Biochemist: The target is a galectin, with this sequence: LTSGDRSTLGELEVKNMDMKPGSTLKITGRIADGADGFVINLGQGTDKLNLHFNPRFSESTIVCNSLDGSNWGQEQREDHLCFSPGSEVKFTVTFESDKFKVKLPDGHELTFPNRLGHSHLSYLSVRGGFNTSSFKLKE

The starting antibody Fv is: VH: QVQLVQSGAEVKKPGASVKVSCKASGYTSTSYTIHWVRQAPGQGLEWMGWIHLGLGYTNYAQKVQGRVTMTADTSTSTAYMDLRSLRSDDTAVYYCARRGGKLLLHVWGQGTTVTVSS VL: DIVMTQTPLSLSVTPGQPASISCKSSQSFSDWDYRIPLYWYLQKPGQPPQLLIYEASNRASGVPDRFSGSGSGTDFTLKISRVEAEDVGIYYCMQLHGLTTTFGQGTKVEIK

The two are predicted to dock like this:
């Protein structure tokens, strides 16, 4: 069971994570009342994101992307938005070296390719309107 | 092809209410947000708020907070904007616009002219 | 609330010449989600607005490549490399920030 630092405002940043292929990350929390969206980022640091997972409530979509320095990749958009501001939710992210699987609270699963190709993920952040209550990394 | 079709023009007296409808056609999902934007004669665009059809959440512009209610009927894919206690400065064309979804489409209705005069 | 200020408010352009419209926001955009929620719309006479540019610099589908958007922080620009007669109308910048949306005042573009 691995956990990291959390902000008292619900934002979470972990800089020393060691997420390897086959690992599963569970993130539990509450979406803030009135939230316009939030992000879950996995990668190497703030400027190198293997997965940028961004539900946007005002746009009714989930936007996934990758970031390499200043260069965003092609957006992948998903309109299966099964959760809302004010709700308690759990997300499960499985890292399979060549891709990510993100299980949404209702069990729907989306996938996103590991475009940057790193085999270890050291950085996790949760930002925006999400109050993280716990996270758990399992090998 | 998604289209938004709005109800017809309205003429109202000060103090009355108006309810404008916005029906989506060529679309079966309720997982999207409808924004309402108005434009007074000779003026710019003014955002009034949005409603998420599937989730039912709303957010209203401060200027109209307390006078507006946005609702939706998901069985008919229709959004509604109800503006109460009308004043002459509510005279405008009222637009609905769709935002969100898998493709970033930005579709606007044709507009509904609401005239408030004594 | 964020205030969006456009300059100029009116612009008269010889056909084939470039045009440039500035949009300044009263606050720099939050980057917690790494996006710039800045949009450009054209409202042609007698029509509803149509999307030109999303997220500061991306052309919407079907928008000619003579339209380009740029900017960061508080300063954004829409450029039309060669203005055509069909480009006449009022241009609006818009910010979608948090739960609210704010339009600029509009810039009327006319042909000389």
């Amino acid at each position: 069971l691995t956990s990291g630092d959390r902000s008292t405002l619900g934002e979470l940043e972990v800089k020393n994570m060691d997420m390897k292929p086959g690992s599963t990350l569970k993130i539990t929390g509450r979406i803030a009342d009135g939230a316009d969206g939030f992000v879950i980022n996995l990668g190497q640091g703030t400027d190198k994101l293997n997965l940028h997972f961004n539900p946007r409530f005002s746009e009714s979509t989930i936007v996934c992307n990758s970031l390499d320095g200043s260069n965003w990749g092609q957006e992948q958009r998903e309109d299966h938005l099964c959760f809302s501001p004010g709700s308690e939710v759990k997300f499960t992210v499985t890292f399979e070296s060549d891709k990510f699987k993100v299980k949404l609270p209702d069990g729907h699963e989306l996938t996103f390719p590991n475009r940057l190709g790193h085999s270890h993920l050291s950085y996790l952040s949760v930002r925006g309107g999400f109050n993280t209550s716990s996270f758990k990394l399992k090998e | 092809q998604v289209q938004l079709v709005q109800s017809g023009a309205e003429v109202k007296k000060p103090g009355a209410s108006v309810k404008v409808s916005c029906k989506a056609s060529g679309y079966t999902s309720t997982s999207y947000t409808i924004h309402w934007v108005r434009q007074a004669p000779g003026q710019g665009l003014e955002w009034m708020g949005w409603i998420h059809l599937g989730l039912g959440y709303t957010n209203y512009a401060q200027k109209v907070q307390g006078r507006v209610t946005m609702t939706a009927d998901t069985s008919t894919s229709t959004a509604y904007m109800d503006l109460r206690s009308l004043r002459s400065d509510d005279t405008a064309v009222y637009y609905c616009a769709r935002r969100g979804g898998k493709l970033l489409l930005h579709v606007w209705g044709q507009g509904t002219t609401v005239t408030v005069s004594s | 609330d964020i205030v969006m200020t456009q300059t100029p408010l009116s612009l008269s352009v010889t056909p084939g010449q470039p045009a440039s419209i500035s949009c300044k926001s009263s606050q720099s955009f939050s980057d917690w989600d790494y996006r710039i929620p800045l949009y450009w719309y054209l409202q042609k006479p007698g029509q509803p607005p149509q999307l030109l540019i999303y997220e500061a610099s991306n052309r919407a589908s079907g928008v000619p490549d003579r339209f380009s958007g740029s900017g960061s922080g508080t300063d954004f620009t829409l450029k039309i490399s060669r203005v055509e007669a069909e480009d006449v109308g009022i241009y609006y910048c818009m910010q979608l920030h948090g739960l609210t949306t704010t339009f600029g005042q509009g810039t009327k573009v006319e042909i000389k």

Structural biologist: Every structure and outcome here comes from computation, with no assay behind it.

Biochemist: Numbering each chain sequentially, with H: for heavy, L: for light and no prefix for the target, does binding survive H:T33H, H:R99D, L:R35E and L:G98R intact?

Structural biologist: No, it is predicted to weaken sharply. In the starting design, H:T33 hydrogen-bonds to the F57 backbone, H:R99 grazes E59, L:R35 forms a salt bridge with E59, and the L:G98 backbone bonds to D36. The variant cannot be placed reliably. New acids near E59 may be repelled, but no single change can be blamed.

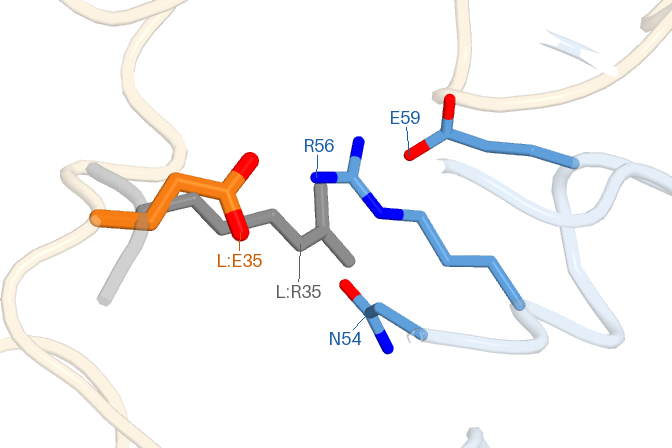
L:R35E, overlaid on the earlier pose, near N54, R56 and E59, with the old side chain gray, the new one orange and target residues blue. The close-ups each come from a single predicted structure, whose polar contacts are dashed; the description keeps to bonds found in a majority of the models.

Biochemist: How do you rate L:L99W as a modification?

Structural biologist: Harmful, the prediction suggests. L:L99, in CDR-L3, rests against the loop of G34, A35 and D36. With tryptophan there is no dependable pose, so I can only infer that its large ring fits this loop poorly.

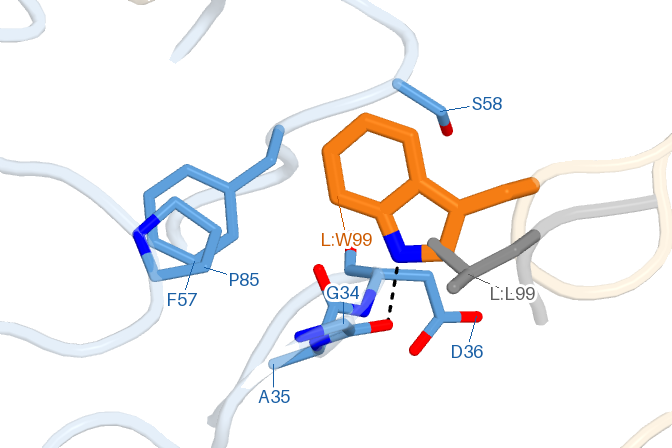
L:L99W beside G34, A35, D36, F57 and S58.

Biochemist: Should L:Y34D go into the affinity-maturation round?

Structural biologist: Yes; it seems to boost predicted binding, and becomes the running best. The CDR-L1 tyrosine bonds to the T46 backbone and lies against L49, L67 and W72. Aspartate keeps the W72 contact and forms a salt bridge with R56, which loses its pairing with L:E55. In this setting the new bridge may outweigh having acidic E75 nearby. The heavy chain adjusts too: H:L104 meets E59, and H:T33 loses its bond to F57.

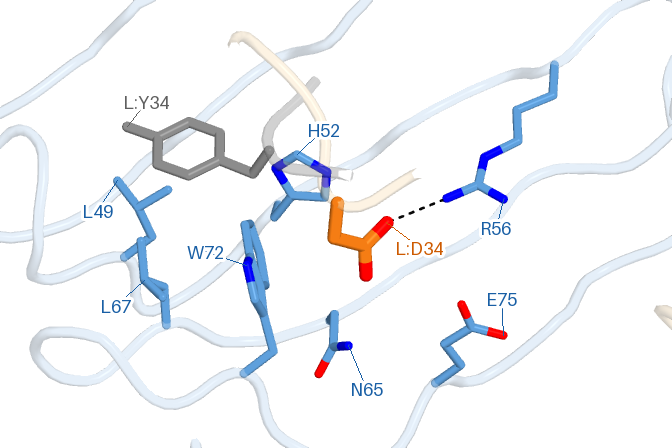
L:Y34D among L49, R56, L67, W72 and E75.

Biochemist: Is binding enhanced by H:L104Y with L:L99N?

Structural biologist: No, it is predicted to be greatly diminished. H:L104, in CDR-H3, sits against E59, and L:L99 against G34 and A35. Enlarging one leucine and making the other polar could spoil that packing, though the variant's placement is too uncertain to tell.

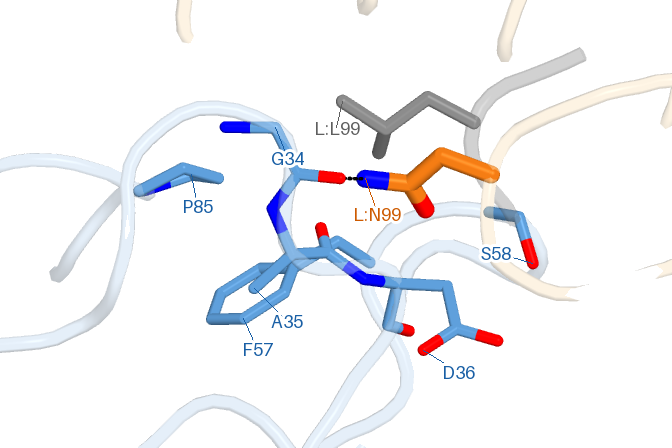
L:L99N near G34, A35 and D36.

Biochemist: Does binding survive L:D34Y and L:G98N intact?

Structural biologist: No, modelled binding falls steeply. The restored tyrosine regains T46, L49 and L67 but gives up the R56 bridge. L:N98 keeps the backbone bond to D36, while L:R35 loses its salt bridge to that residue. The drop exceeds the earlier gain from aspartate, hinting that replacing the glycine carries its own cost.

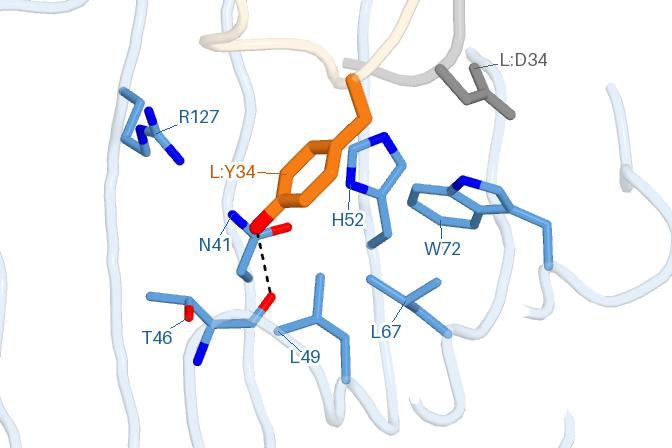
L:D34Y with T46, L49, H52, L67 and W72.

Biochemist: How would you rate H:T33Y?

Structural biologist: Very harmful, by the prediction. In the running best this CDR-H1 threonine only brushes F57, S58 and S60. Tyrosine yields no trustworthy pose, perhaps because an aromatic ring needs more room than this stretch of the target allows.

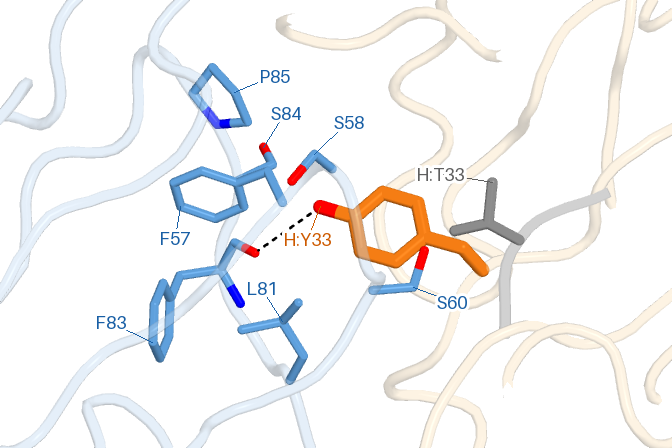
H:T33Y facing F57, S58 and S60.

Biochemist: Should H:W50P, L:Y39H, L:L96W and L:L99T go forward together?

Structural biologist: No; they seem to undermine computed binding badly. Beforehand, H:W50 leans on S58, L:L96 skims S58 and E59, L:L99 covers G34 and A35, and L:Y39 has no consistent target contact. Proline removes a broad ring and could distort CDR-H2, while tryptophan could crowd S58. Without a reliable structure, these remain guesses.

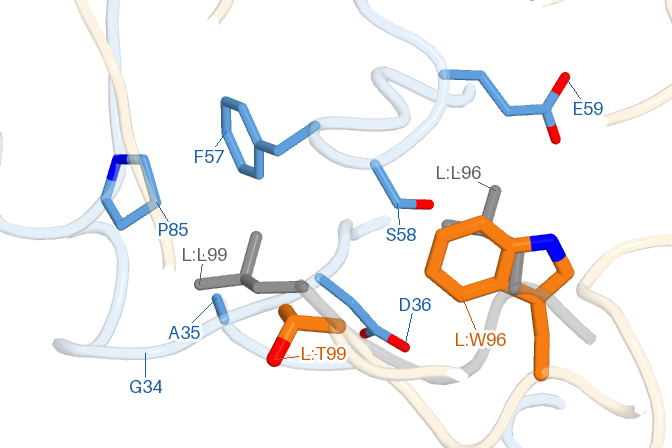
L:L99T and L:L96W around G34, A35, S58 and E59.

Biochemist: Do H:T33N and L:W32L enhance binding?

Structural biologist: Yes, the predicted gain is large, and this is now the running best. H:N33 hydrogen-bonds to the backbones of F57 and S58, and its own backbone bonds to S60. A short amide that both donates and accepts hydrogen bonds plausibly suits this exposed main chain. L:L32 keeps the tryptophan's packing against F38, V39, R127 and G128, releasing G37. Meanwhile, H:W50 reaches F57, H:R99 gains a bond to S60, and L:D33 takes over the R56 bridge from L:D34. The two changes arrive together, so I cannot divide the credit.

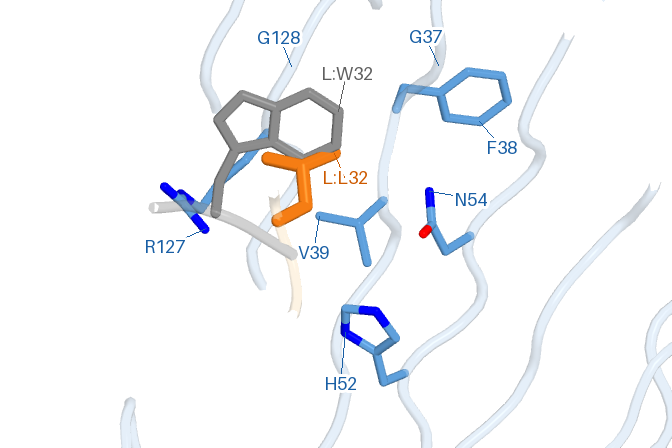
L:W32L against G37, F38, V39, R127 and G128.

Biochemist: Does binding survive H:G54K intact?

Structural biologist: Yes, it is expected to stay about the same, so the running best stands. This CDR-H2 glycine has no stable contact, and lysine only just reaches H80 and L81. H:L55 picks up L81 while L:L96 lets go of E59. The position seems peripheral enough to tolerate a long, charged side chain.

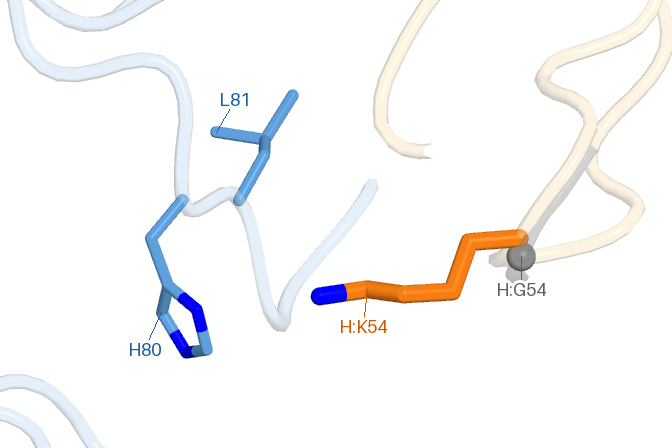
H:G54K near H80 and L81.

Biochemist: Rate the combination of H:S31F, H:G54K, L:D34Y and L:T101F.

Structural biologist: Most likely beneficial, as modelled, and all four enter the running best. H:F31 trades serine's bonds to the D79 and L81 backbones for packing against H80, L81 and C82. L:F101 reaches S58, where threonine had no lasting contact, and L:L96 and L:L99 also settle against S58. H:K54 stays unengaged.

L:D34 by now bonds only to W72, whereas the returning tyrosine bonds to N65 and E75 and lies against W72 and E75. With L:D33 holding R56, the acid at L:34 may have become dispensable. Added aromatic packing could explain the gain, but no ring is tested alone here.

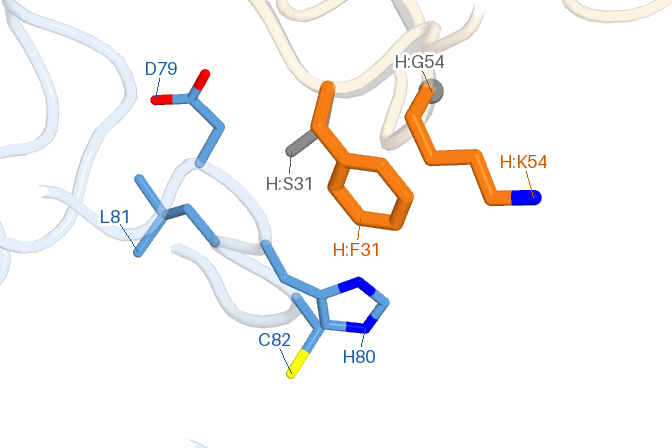
H:S31F and H:G54K alongside D79, H80, L81 and C82.

Biochemist: Should H:Y32N, H:R99F, L:L32F and L:L96V go into maturation?

Structural biologist: No; they appear to reduce predicted binding. H:R99 hydrogen-bonds to the E59 backbone and to S60, and pairs with D79. Phenylalanine can do none of that and merely grazes E59. The shorter L:V96 nearly loses S58, and H:W50 comes off F57 and S58. L:F32 adds contact with G37 and F38, and H:32 stays marginal. I suspect the losses around S58 and S60 outweigh the additions.

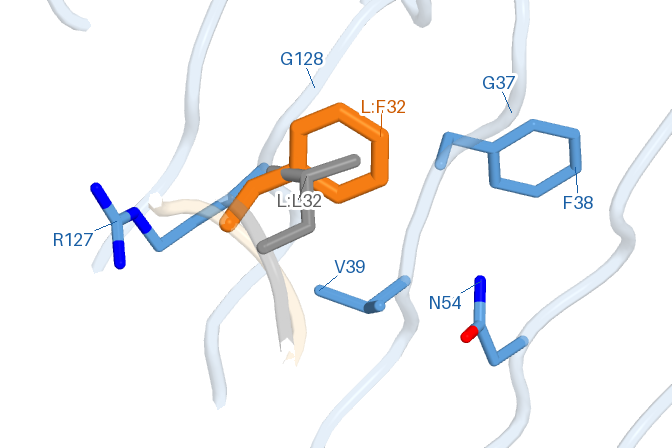
L:L32F beside G37, F38, V39, R127 and G128.

Biochemist: Is binding enhanced by H:Y32A, H:N33M, H:Y57V and L:L32Q?

Structural biologist: No, diminished in the prediction. H:M33 touches S60 but lacks asparagine's hydrogen bonds. H:V57 retains little of tyrosine's packing against S84 and P85, polar L:Q32 leaves V39, R127 and G128, and H:A32 loses a faint touch on S60. Several patches loosen at once, so the cost may be shared.

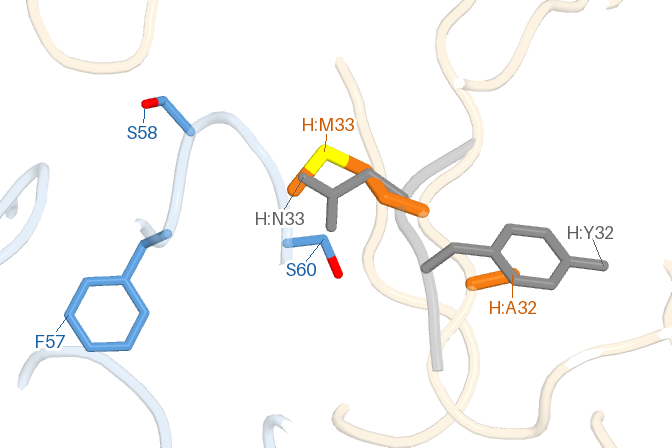
H:N33M and H:Y32A near F57, S58 and S60.

Biochemist: Does binding come through H:R99Y and L:G98Y intact?

Structural biologist: No, it is computed to weaken greatly. H:Y99 only skims E59 and S60, without arginine's hydrogen bonds or its D79 bridge. L:Y98 gains packing against D36, but neighbouring L:L99 loses F57. Again an aromatic ring seems a poor substitute for this arginine, although replacing the glycine may contribute.

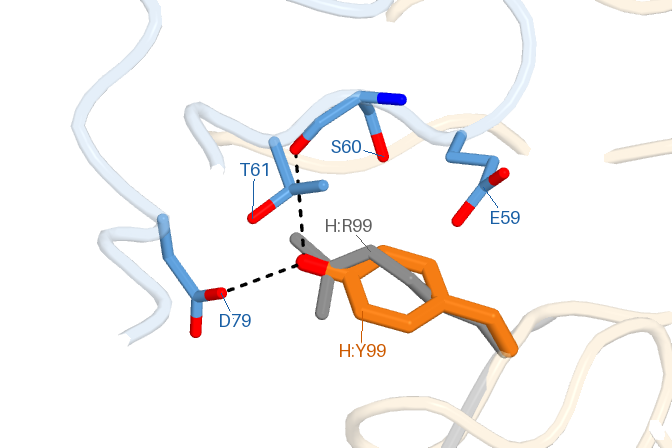
H:R99Y with E59, S60, T61 and D79.

Biochemist: What is your rating of H:Y57I, L:R35G, L:G98A and L:L99T?

Structural biologist: Probably harmful, going by the prediction. Removing L:R35 eliminates salt bridges to D36 and E59, and L:D33 also loses R56. L:T99 keeps only D36, where leucine also spans G34, A35, F57 and S58. H:I57 holds S84 but not P85, and L:A98 makes only glancing contacts. Lost charge pairing and lost packing are both plausible causes.

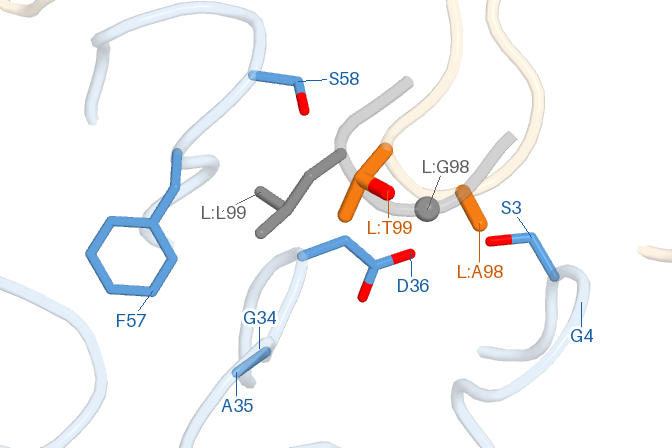
L:L99T and L:G98A near G34, A35, D36, F57 and S58.

Biochemist: Should H:Y57N, H:L104D, L:D33M and L:E55R be taken into maturation?

Structural biologist: No; they seem to undermine modelled binding severely. H:D104 puts an acid beside E59, where leucine had packed. L:R55 turns a salt bridge with R77 into a meeting of positive charges. L:M33 lies against N54 and R56 but cannot form aspartate's bridge, and H:N57 loses P85. Together, these suggest a poor match to the target's charges.

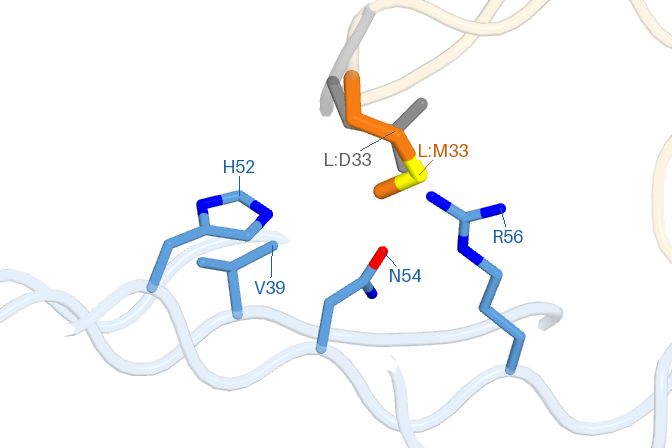
L:D33M among V39, H52, N54 and R56.

Biochemist: Is binding enhanced by the variant with L:Y34H and L:G98A?

Structural biologist: No, it is predicted to be essentially unaltered, and neither change is kept. Histidine gives up tyrosine's bonds to N65 and E75, but stays against W72 and hydrogen-bonds to it, which may compensate. Alanine, like glycine, just brushes D36 and S58, so a methyl group apparently fits.

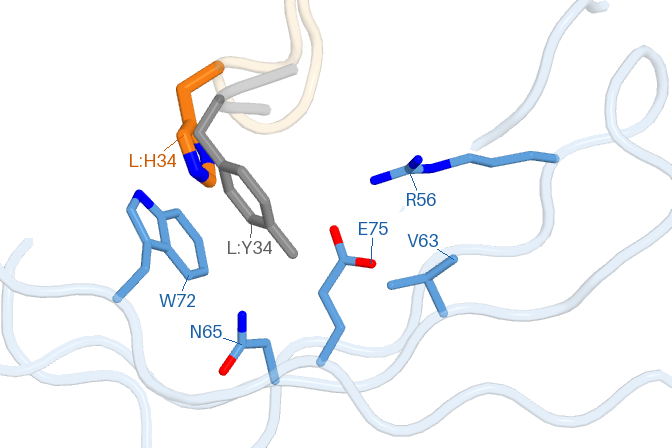
L:Y34H beside N65, W72 and E75.

Biochemist: Does binding survive H:N33Q intact?

Structural biologist: No, predicted binding drops sharply. Glutamine still bonds to the F57 backbone and to S60, but misses the S58 backbone. H:W50 also loses F57 and S58, and H:R99 loses a bond to S60. The amide is the same and only a methylene is added, so the extra length probably unsettles the neighbouring contacts.

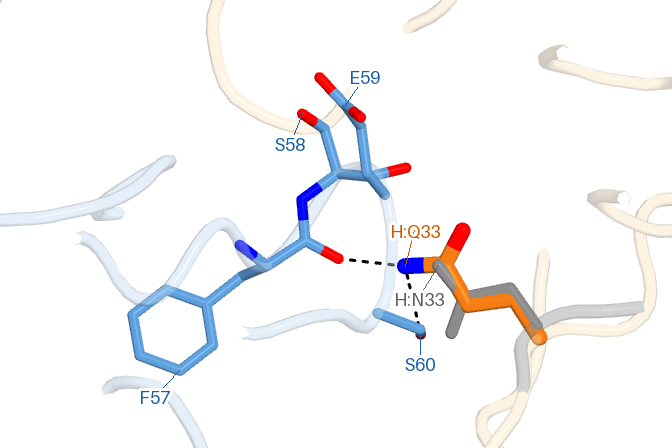
H:N33Q facing F57, S58, E59 and S60.

Biochemist: Which design ranks best overall?

Structural biologist: The one carrying H:S31F, H:T33N, H:G54K, L:W32L and L:T101F, with L:34 back at its starting tyrosine. It has a confidently modelled interface and is predicted to bind far better than the start.

Its sequence is: VH: QVQLVQSGAEVKKPGASVKVSCKASGYTSTFYNIHWVRQAPGQGLEWMGWIHLKLGYTNYAQKVQGRVTMTADTSTSTAYMDLRSLRSDDTAVYYCARRGGKLLLHVWGQGTTVTVSS VL: DIVMTQTPLSLSVTPGQPASISCKSSQSFSDLDYRIPLYWYLQKPGQPPQLLIYEASNRASGVPDRFSGSGSGTDFTLKISRVEAEDVGIYYCMQLHGLTFTFGQGTKVEIK

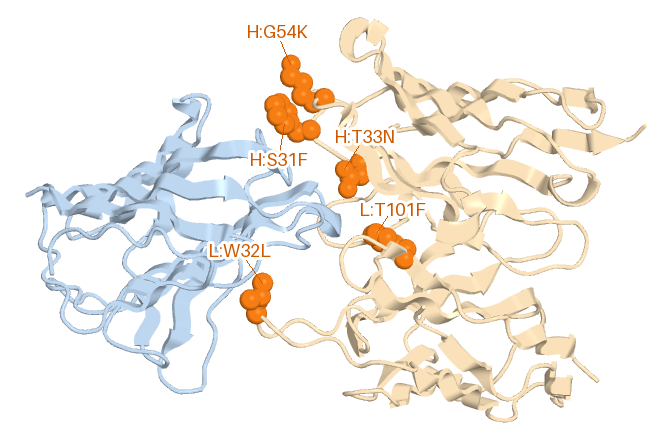
The whole final complex, with the target pale blue, the binder pale orange and side chains that differ from the start as orange spheres.

Biochemist: So what does this target want from a binder?

Structural biologist: The predictions favor a close fit around F57 through S60. Asparagine at H:33 has the clearest support, since even glutamine fares badly. Arginine at H:99 links that stretch to D79, while H:W50, H:L104, L:L96, L:L99 and L:F101 pack around it. Further out, the favored design has a hydrophobic residue at L:32 against V39, a hydrogen-bonding ring at L:34 by W72, and aromatics at H:31 and H:57 along the loop from H80 to P85. Its charges are paired: L:D33 with R56, L:E55 with R77, and L:R35 with D36 and E59. Many of these preferences are inferred from grouped changes.

The predictions tolerate lysine at H:54, and histidine at L:34 together with alanine at L:98. They disfavor longer or bulkier residues at H:33 and tryptophan at L:99, along with variants that put anything larger than alanine at L:98, make L:99 polar, remove the arginine at H:99, or add like charges beside E59 and R77.